# Mutating a minibinder against a Herbidospora STAS domain

The target was a STAS domain-containing protein from Herbidospora.

Target sequence: METAPFLIEIENPEPGTTRLTLSGDFDYTTSGDLAAMTPTLVSHGLMMLEVDLTGVTFIDSSGLATLIHLYHAAEEHPAEMRFVGMTPYIAHLFEVTALDQVFNLPTSAA

Starting binder: SNALAGLSPEERREVFRRVVEGLREIFDVLEIVLRGGSEEIRRRVREKRREFEEYVREVERAM

Predicted complex (target, then binder):
């Protein structure tokens, strides 16, 4: 199979922590699934939302907007959100768009 | 070899233009989505957009 379907996997490795693993193309056609889950993901008891993008093969502006909305929802809850994995492509995309600063990611010491 | 290996100059220019259009769309969406956020964050996104557009102009002049 040349491309894998878009998948959203949710784990709770410990109390108060949710791990969200995305894989496949995270774009205009698929981001709505995550957007619809945001109220459930950011719910009573959440303290840490870990996001793993290692399996994401492509992301567009819709996918990025969905991540920003998820991040803001976690802040308002409140809960911390952090990325626990991403490809060099996504990391570079975050850097050139300043999304690394929006998400408060560790940046190179420049 | 790089992703542009084996492309004609015209094909390389078209790939470049498509990448540029994609990033412009991303910046357009970021400016909308971040309106309710920190002015410092919005300023940094605008700065990155300015840097990106300057890089695009430099590359296009070299093509």

Every structure and outcome here was predicted computationally, and none was measured in an experiment.

## The binder's loops and first helix

The first candidate, G37→W, outperformed the starting binder in silico. Glycine, in the loop between the binder's helices, had made no stable contact, whereas tryptophan lay against the target's I68, Y71, H72 and V102. Covering this largely nonpolar patch with a broad ring probably outweighed the loss of packing between binder I41 and target Q101. This became the working design.

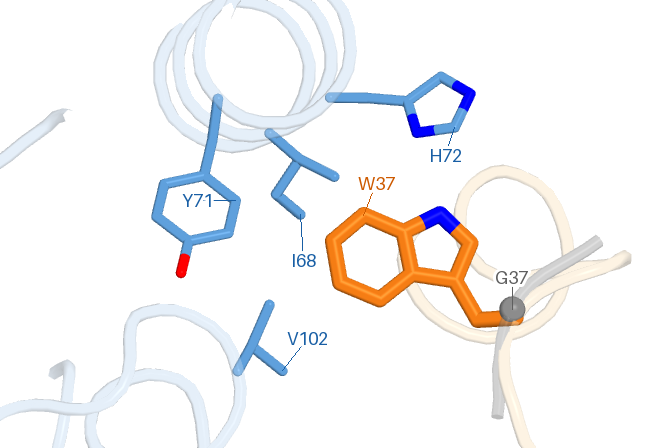
G37→W beside target I68, Y71, H72 and V102, with the old residue in gray, the new one in orange and target residues in blue. Here and below, any dashes link polar atoms that lie close in one sampled model; some don't hold up in repeat predictions, and the text doesn't count them.

S8→P + V19→G was predicted to strengthen binding. Neither loop position 8 nor position 19 in the first helix engaged the target before or after, and binder V33 lost its contact with target H69. The contacts do not explain the gain, and neither mutation can be credited alone. Both were carried forward.

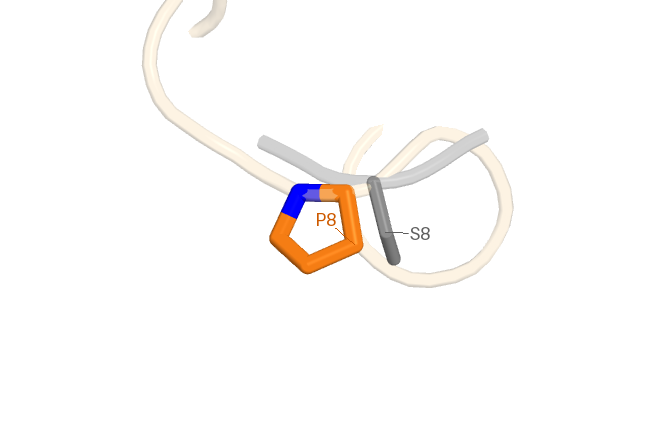
S8→P, with no target residue near enough to draw.

G22→Y gave a better predicted binder. Where glycine had offered the target nothing steady, tyrosine reached from the first helix to pack against target F58 and L93, and hydrogen-bonded to Y89 and the backbone of I59. Tyrosine seems to suit this site because it brings a ring for the nonpolar surface and a hydroxyl for the polar groups alongside. It joined the working design.

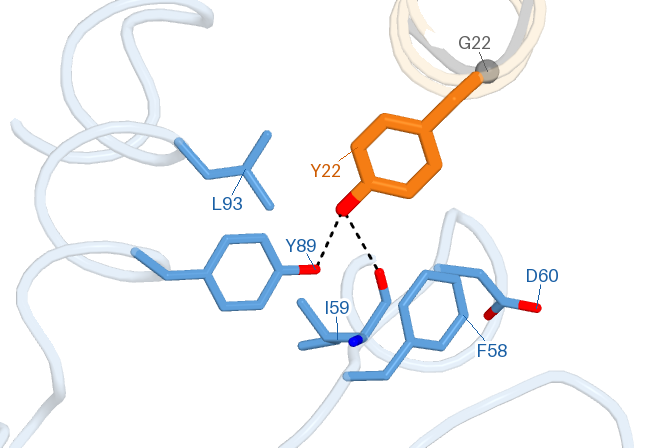
G22→Y among target F58, I59, D60, Y89 and L93.

L34→V underperformed the working design in silico and was dropped. Leucine, near the end of the first helix, had rested on target I68 and V102. Valine is a carbon shorter and apparently could not reach them, and a new contact between binder L30 and target T97 did not make up the difference.

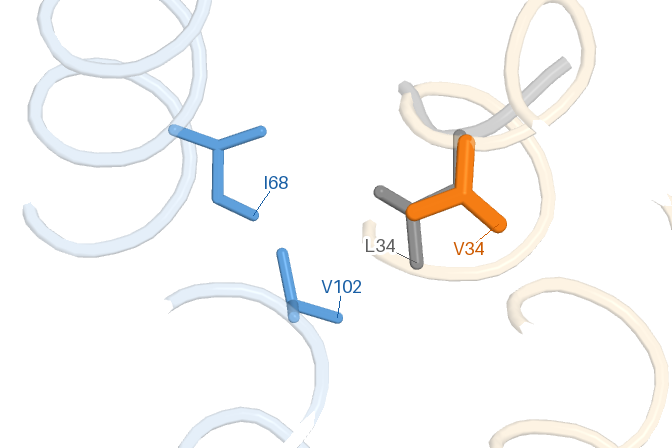
L34→V near target I68 and V102.

## Across both binder helices

R44→W left predicted binding about the same, so arginine stayed. From the second helix, it had both packed against and hydrogen-bonded to target Q101, while tryptophan kept only the packing. Elsewhere, binder L30 gained contact with target T97 and binder K48 bonded to the backbone of target E95, but binder L34 and I41 parted from target I68 and V102, respectively. Either the bond to Q101 mattered little or these shifts balanced out.

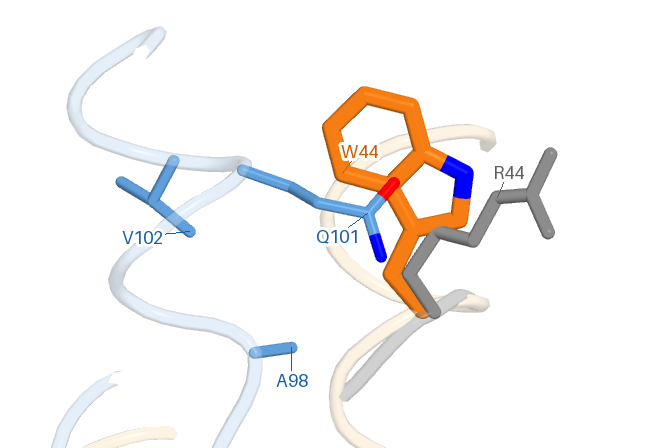
R44→W with target A98, Q101 and V102.

F27→E made a far poorer predicted binder and was discarded. Phenylalanine in the first helix had leaned on target T97. With glutamate, the binder could not be placed reliably on the target, so there were no new contacts to interpret. One plausible cause is the cost of burying a charge where a nonpolar ring had been.

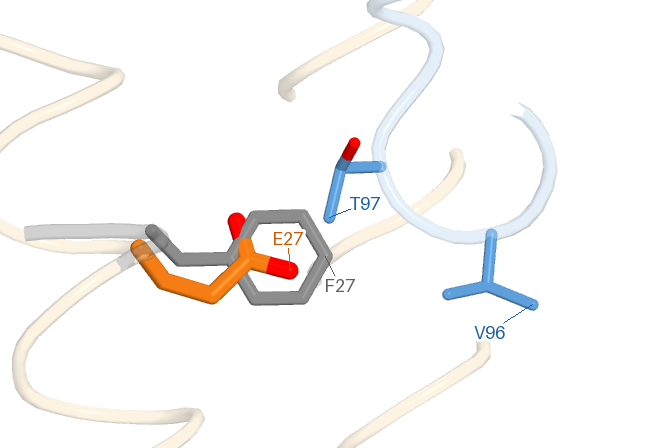
F27→E laid onto the working design's pose, near target V96 and T97.

Y22→F + V29→L was predicted to weaken binding greatly, and neither mutation was kept. Phenylalanine touched target D60 and L93 but lost the packing against F58 and the hydrogen bonds to I59 and Y89. Further along the first helix, leucine kept valine's contact with target S61 and added A65. The missing hydroxyl is a natural suspect, but crowding by the larger leucine could also have contributed, and this pair cannot separate the two.

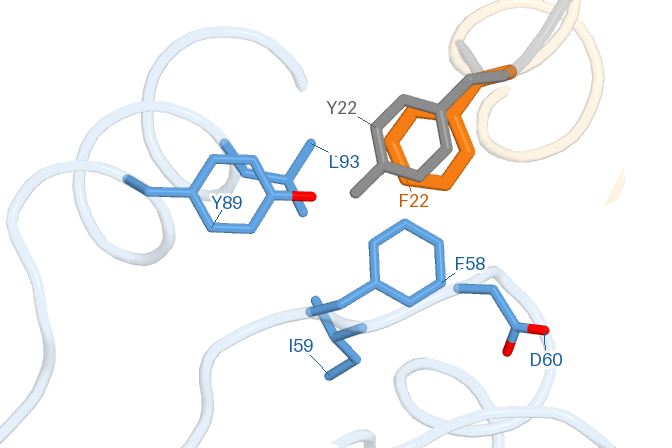
Y22→F amid target F58, I59, D60, Y89 and L93.

V45→W underperformed by a wide margin in silico and was set aside. Both side chains at this second-helix position only grazed target T97 and A98, and the mutation cost binder K48 its contact with target V96. That hardly explains so large a drop, though the bulky ring may have disturbed how the binder's helices fit together.

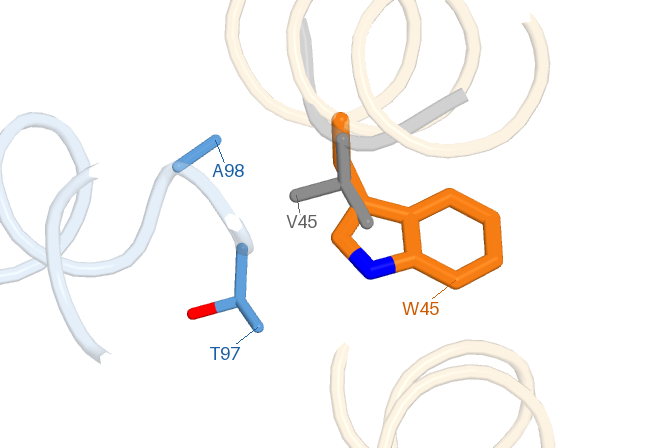
V45→W next to target T97 and A98.

L30→V performed on a par with the working design in silico. In the first helix, valine preserved leucine's contact with target L99 and added I68, while binder L34 lost its own contact with I68. A smaller hydrophobic side chain appeared adequate here, but with no gain, leucine remained.

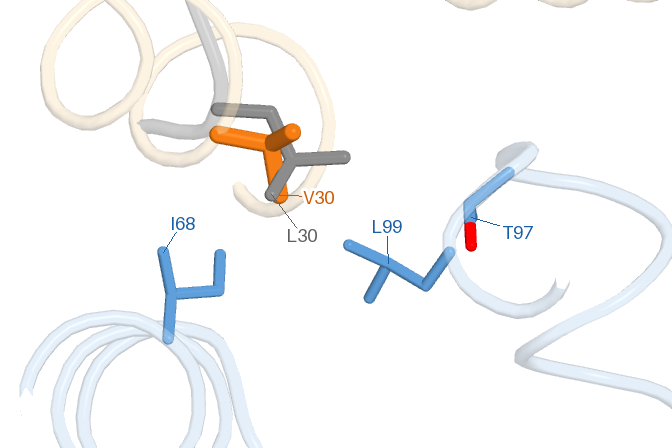
L30→V facing target I68, T97 and L99.

## Binder positions 22, 34 and 37

Y22→M yielded a poorer predicted binder and was not adopted. Methionine still met target F58, but gave up L93 and the hydrogen bonds to I59 and Y89. Because this mutation came alone, it is cleaner evidence that the site rewards more than hydrophobicity, probably tyrosine's flat shape, its hydroxyl or both.

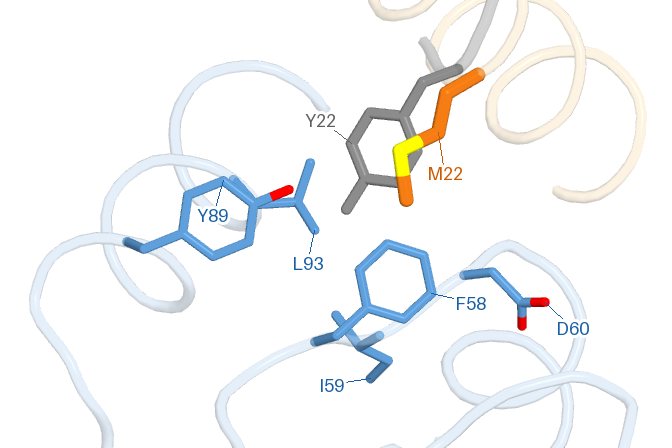
Y22→M with target F58, I59, D60, Y89 and L93.

With L34→M, binding was predicted to weaken, so leucine was retained. Methionine held no lasting contact with target I68 or V102, and binder I41 also slipped off V102. Methionine is not short, so reach alone cannot account for this position. Leucine's particular branched shape probably fits better than either valine or a flexible straight chain.

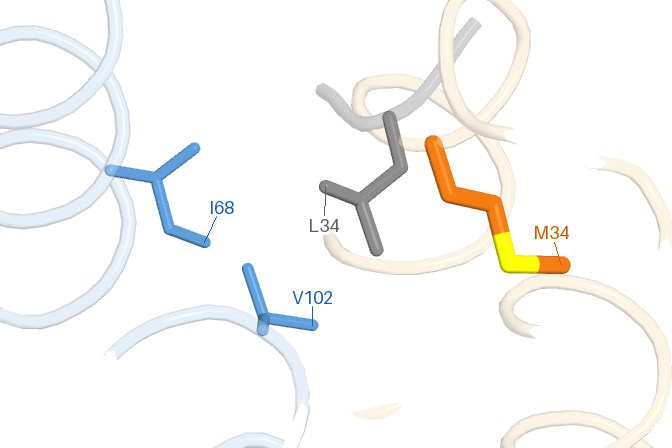
L34→M beside target I68 and V102.

Y22→R + W37→F underperformed in silico and was left behind. Arginine reproduced tyrosine's packing against target F58 and its hydrogen bonds to I59 and Y89, but missed L93. In the loop, phenylalanine touched target I68, Y71 and V102, just as tryptophan did in the working design. Keeping the hydrogen bonds was therefore not enough in this pair. The cost could lie in the lost L93 contact, the added charge or the smaller loop ring.

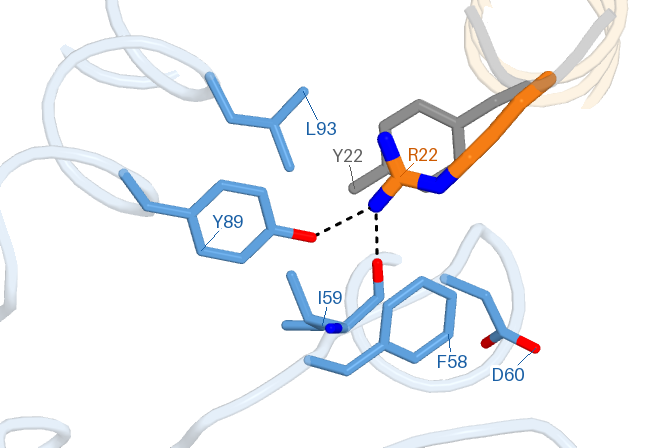
Y22→R among target F58, I59, D60, Y89 and L93.

The candidate Y22→M + W37→A was a poorer predicted binder, and the working design stood. Methionine again kept only target F58, while alanine gave up the loop's hold on target I68, Y71 and V102. Since Y22→M had already underperformed alone, it is unclear how much the alanine added to the loss.

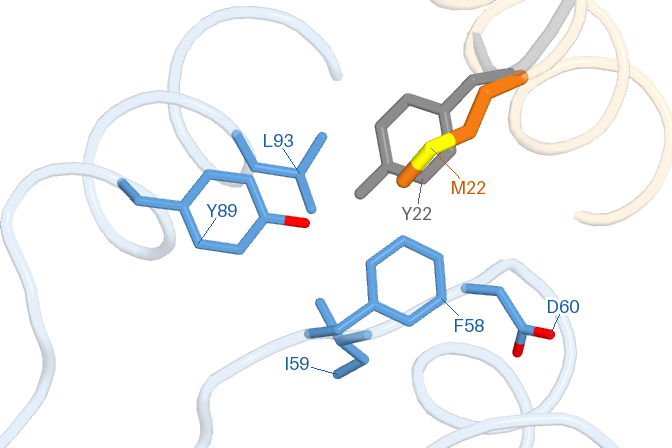
Y22→M from the paired mutation, near target F58, I59, D60, Y89 and L93.

## Around target T97, L99 and I68

K48→H made no appreciable difference to predicted binding, and lysine stayed. From the second helix, either residue lay along target V96, T97 and A98, and a new contact between binder L23 and target V96 brought no evident benefit. Histidine is mostly uncharged at neutral pH, which suggests that packing mattered more here than a positive charge.

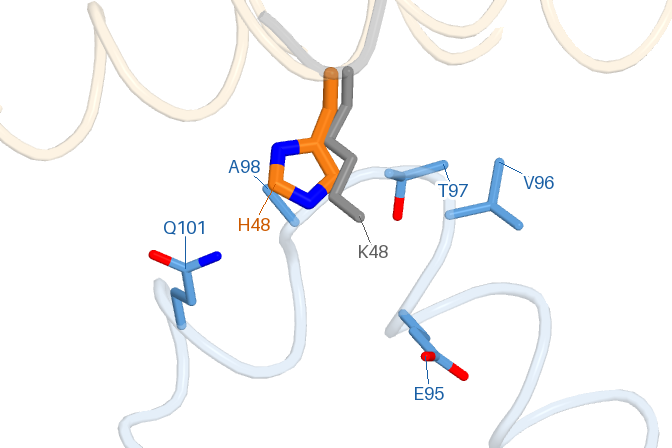
K48→H along target E95, V96, T97, A98 and Q101.

L30→S was predicted to weaken binding sharply and was rejected. Leucine had sat against target L99, whereas serine only brushed I68 and L99, and binder L34 lost I68 as well. New packing by binder E25 on target S61 and binder I26 on target T97 did not compensate. Given that valine was tolerated, serine was probably too small and too polar to cover this hydrophobic spot.

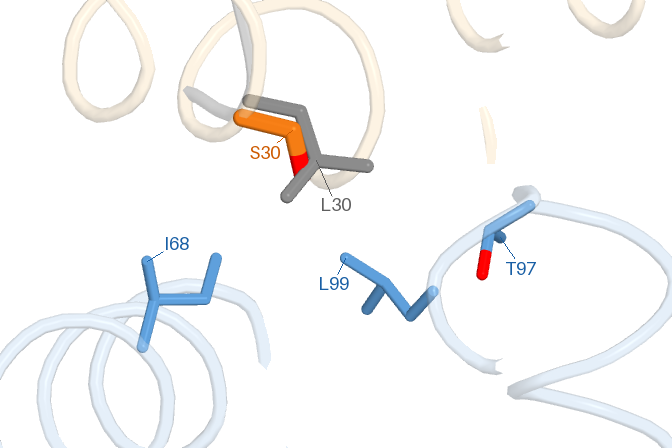
L30→S facing target I68, T97 and L99.

F27→I + L30→D underperformed heavily in silico and went no further. The original residues had contacted target T97 and L99, respectively, but the candidate produced no trustworthy arrangement of the complex. A charged aspartate facing nonpolar surface would fit the lesson from serine, although removing the ring at position 27 may also have hurt.

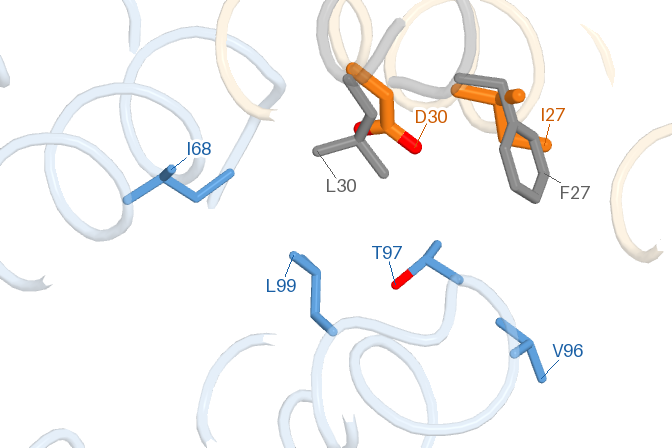
F27→I + L30→D laid onto the working design's pose, with target I68, V96, T97 and L99.

L34→K gave a poorer predicted binder and was not kept. Lysine did not maintain leucine's contacts with target I68 and V102. Nearby, binder W37 gained a hydrogen bond to target H72 but came away from Y71. A charged tip is a poor match for these aliphatic residues, though the loss of packing, shared with valine and methionine, is the simpler explanation.

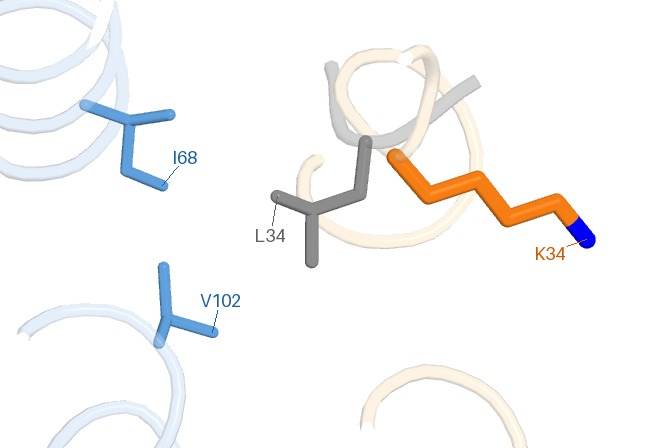
L34→K near target I68 and V102.

## The interface as a whole

The best design combined S8→P + V19→G + G22→Y + G37→W. It far outperformed the starting binder in silico, and its interface was predicted with confidence.

Final binder: SNALAGLPPEERREVFRRGVEYLREIFDVLEIVLRGWSEEIRRRVREKRREFEEYVREVERAM

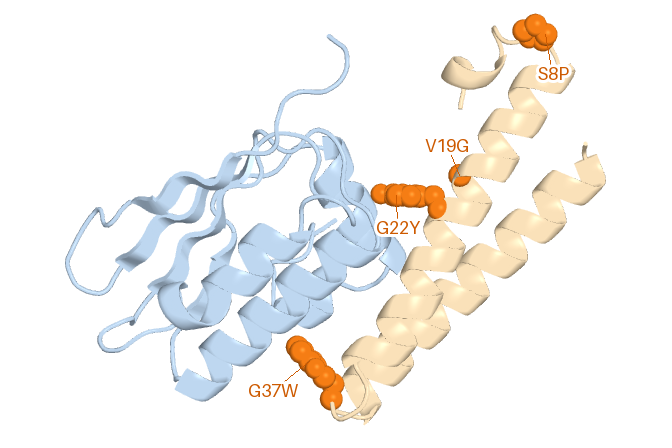
The final complex, with the target in pale blue, the binder in pale orange and the side chains that differ from the start as orange spheres.

Against this target, the predictions favored a mostly hydrophobic helical face with an aromatic residue at each end. At binder position 22 they preferred tyrosine, which combined packing against target F58 and L93 with hydrogen bonds to Y89 and the I59 backbone. At loop position 37 they favored tryptophan over glycine, with its ring covering target I68, Y71 and V102.

Between those ends, the favored binder residues were phenylalanine at 27 against target T97, leucine or valine at 30 against target L99, and specifically leucine at 34 against target I68 and V102. Binder E25, I26, V29 and V33 completed the face, mainly along the target helix from S61 to H69, but none was tested alone. On the second helix, positions 44 and 48 each tolerated a replacement that preserved their packing.

The predictions argue against charged or small polar residues in the hydrophobic middle of the face, against a bulky ring at binder position 45, and against assuming that any hydrophobic side chain can stand in for the binder's Y22 or L34.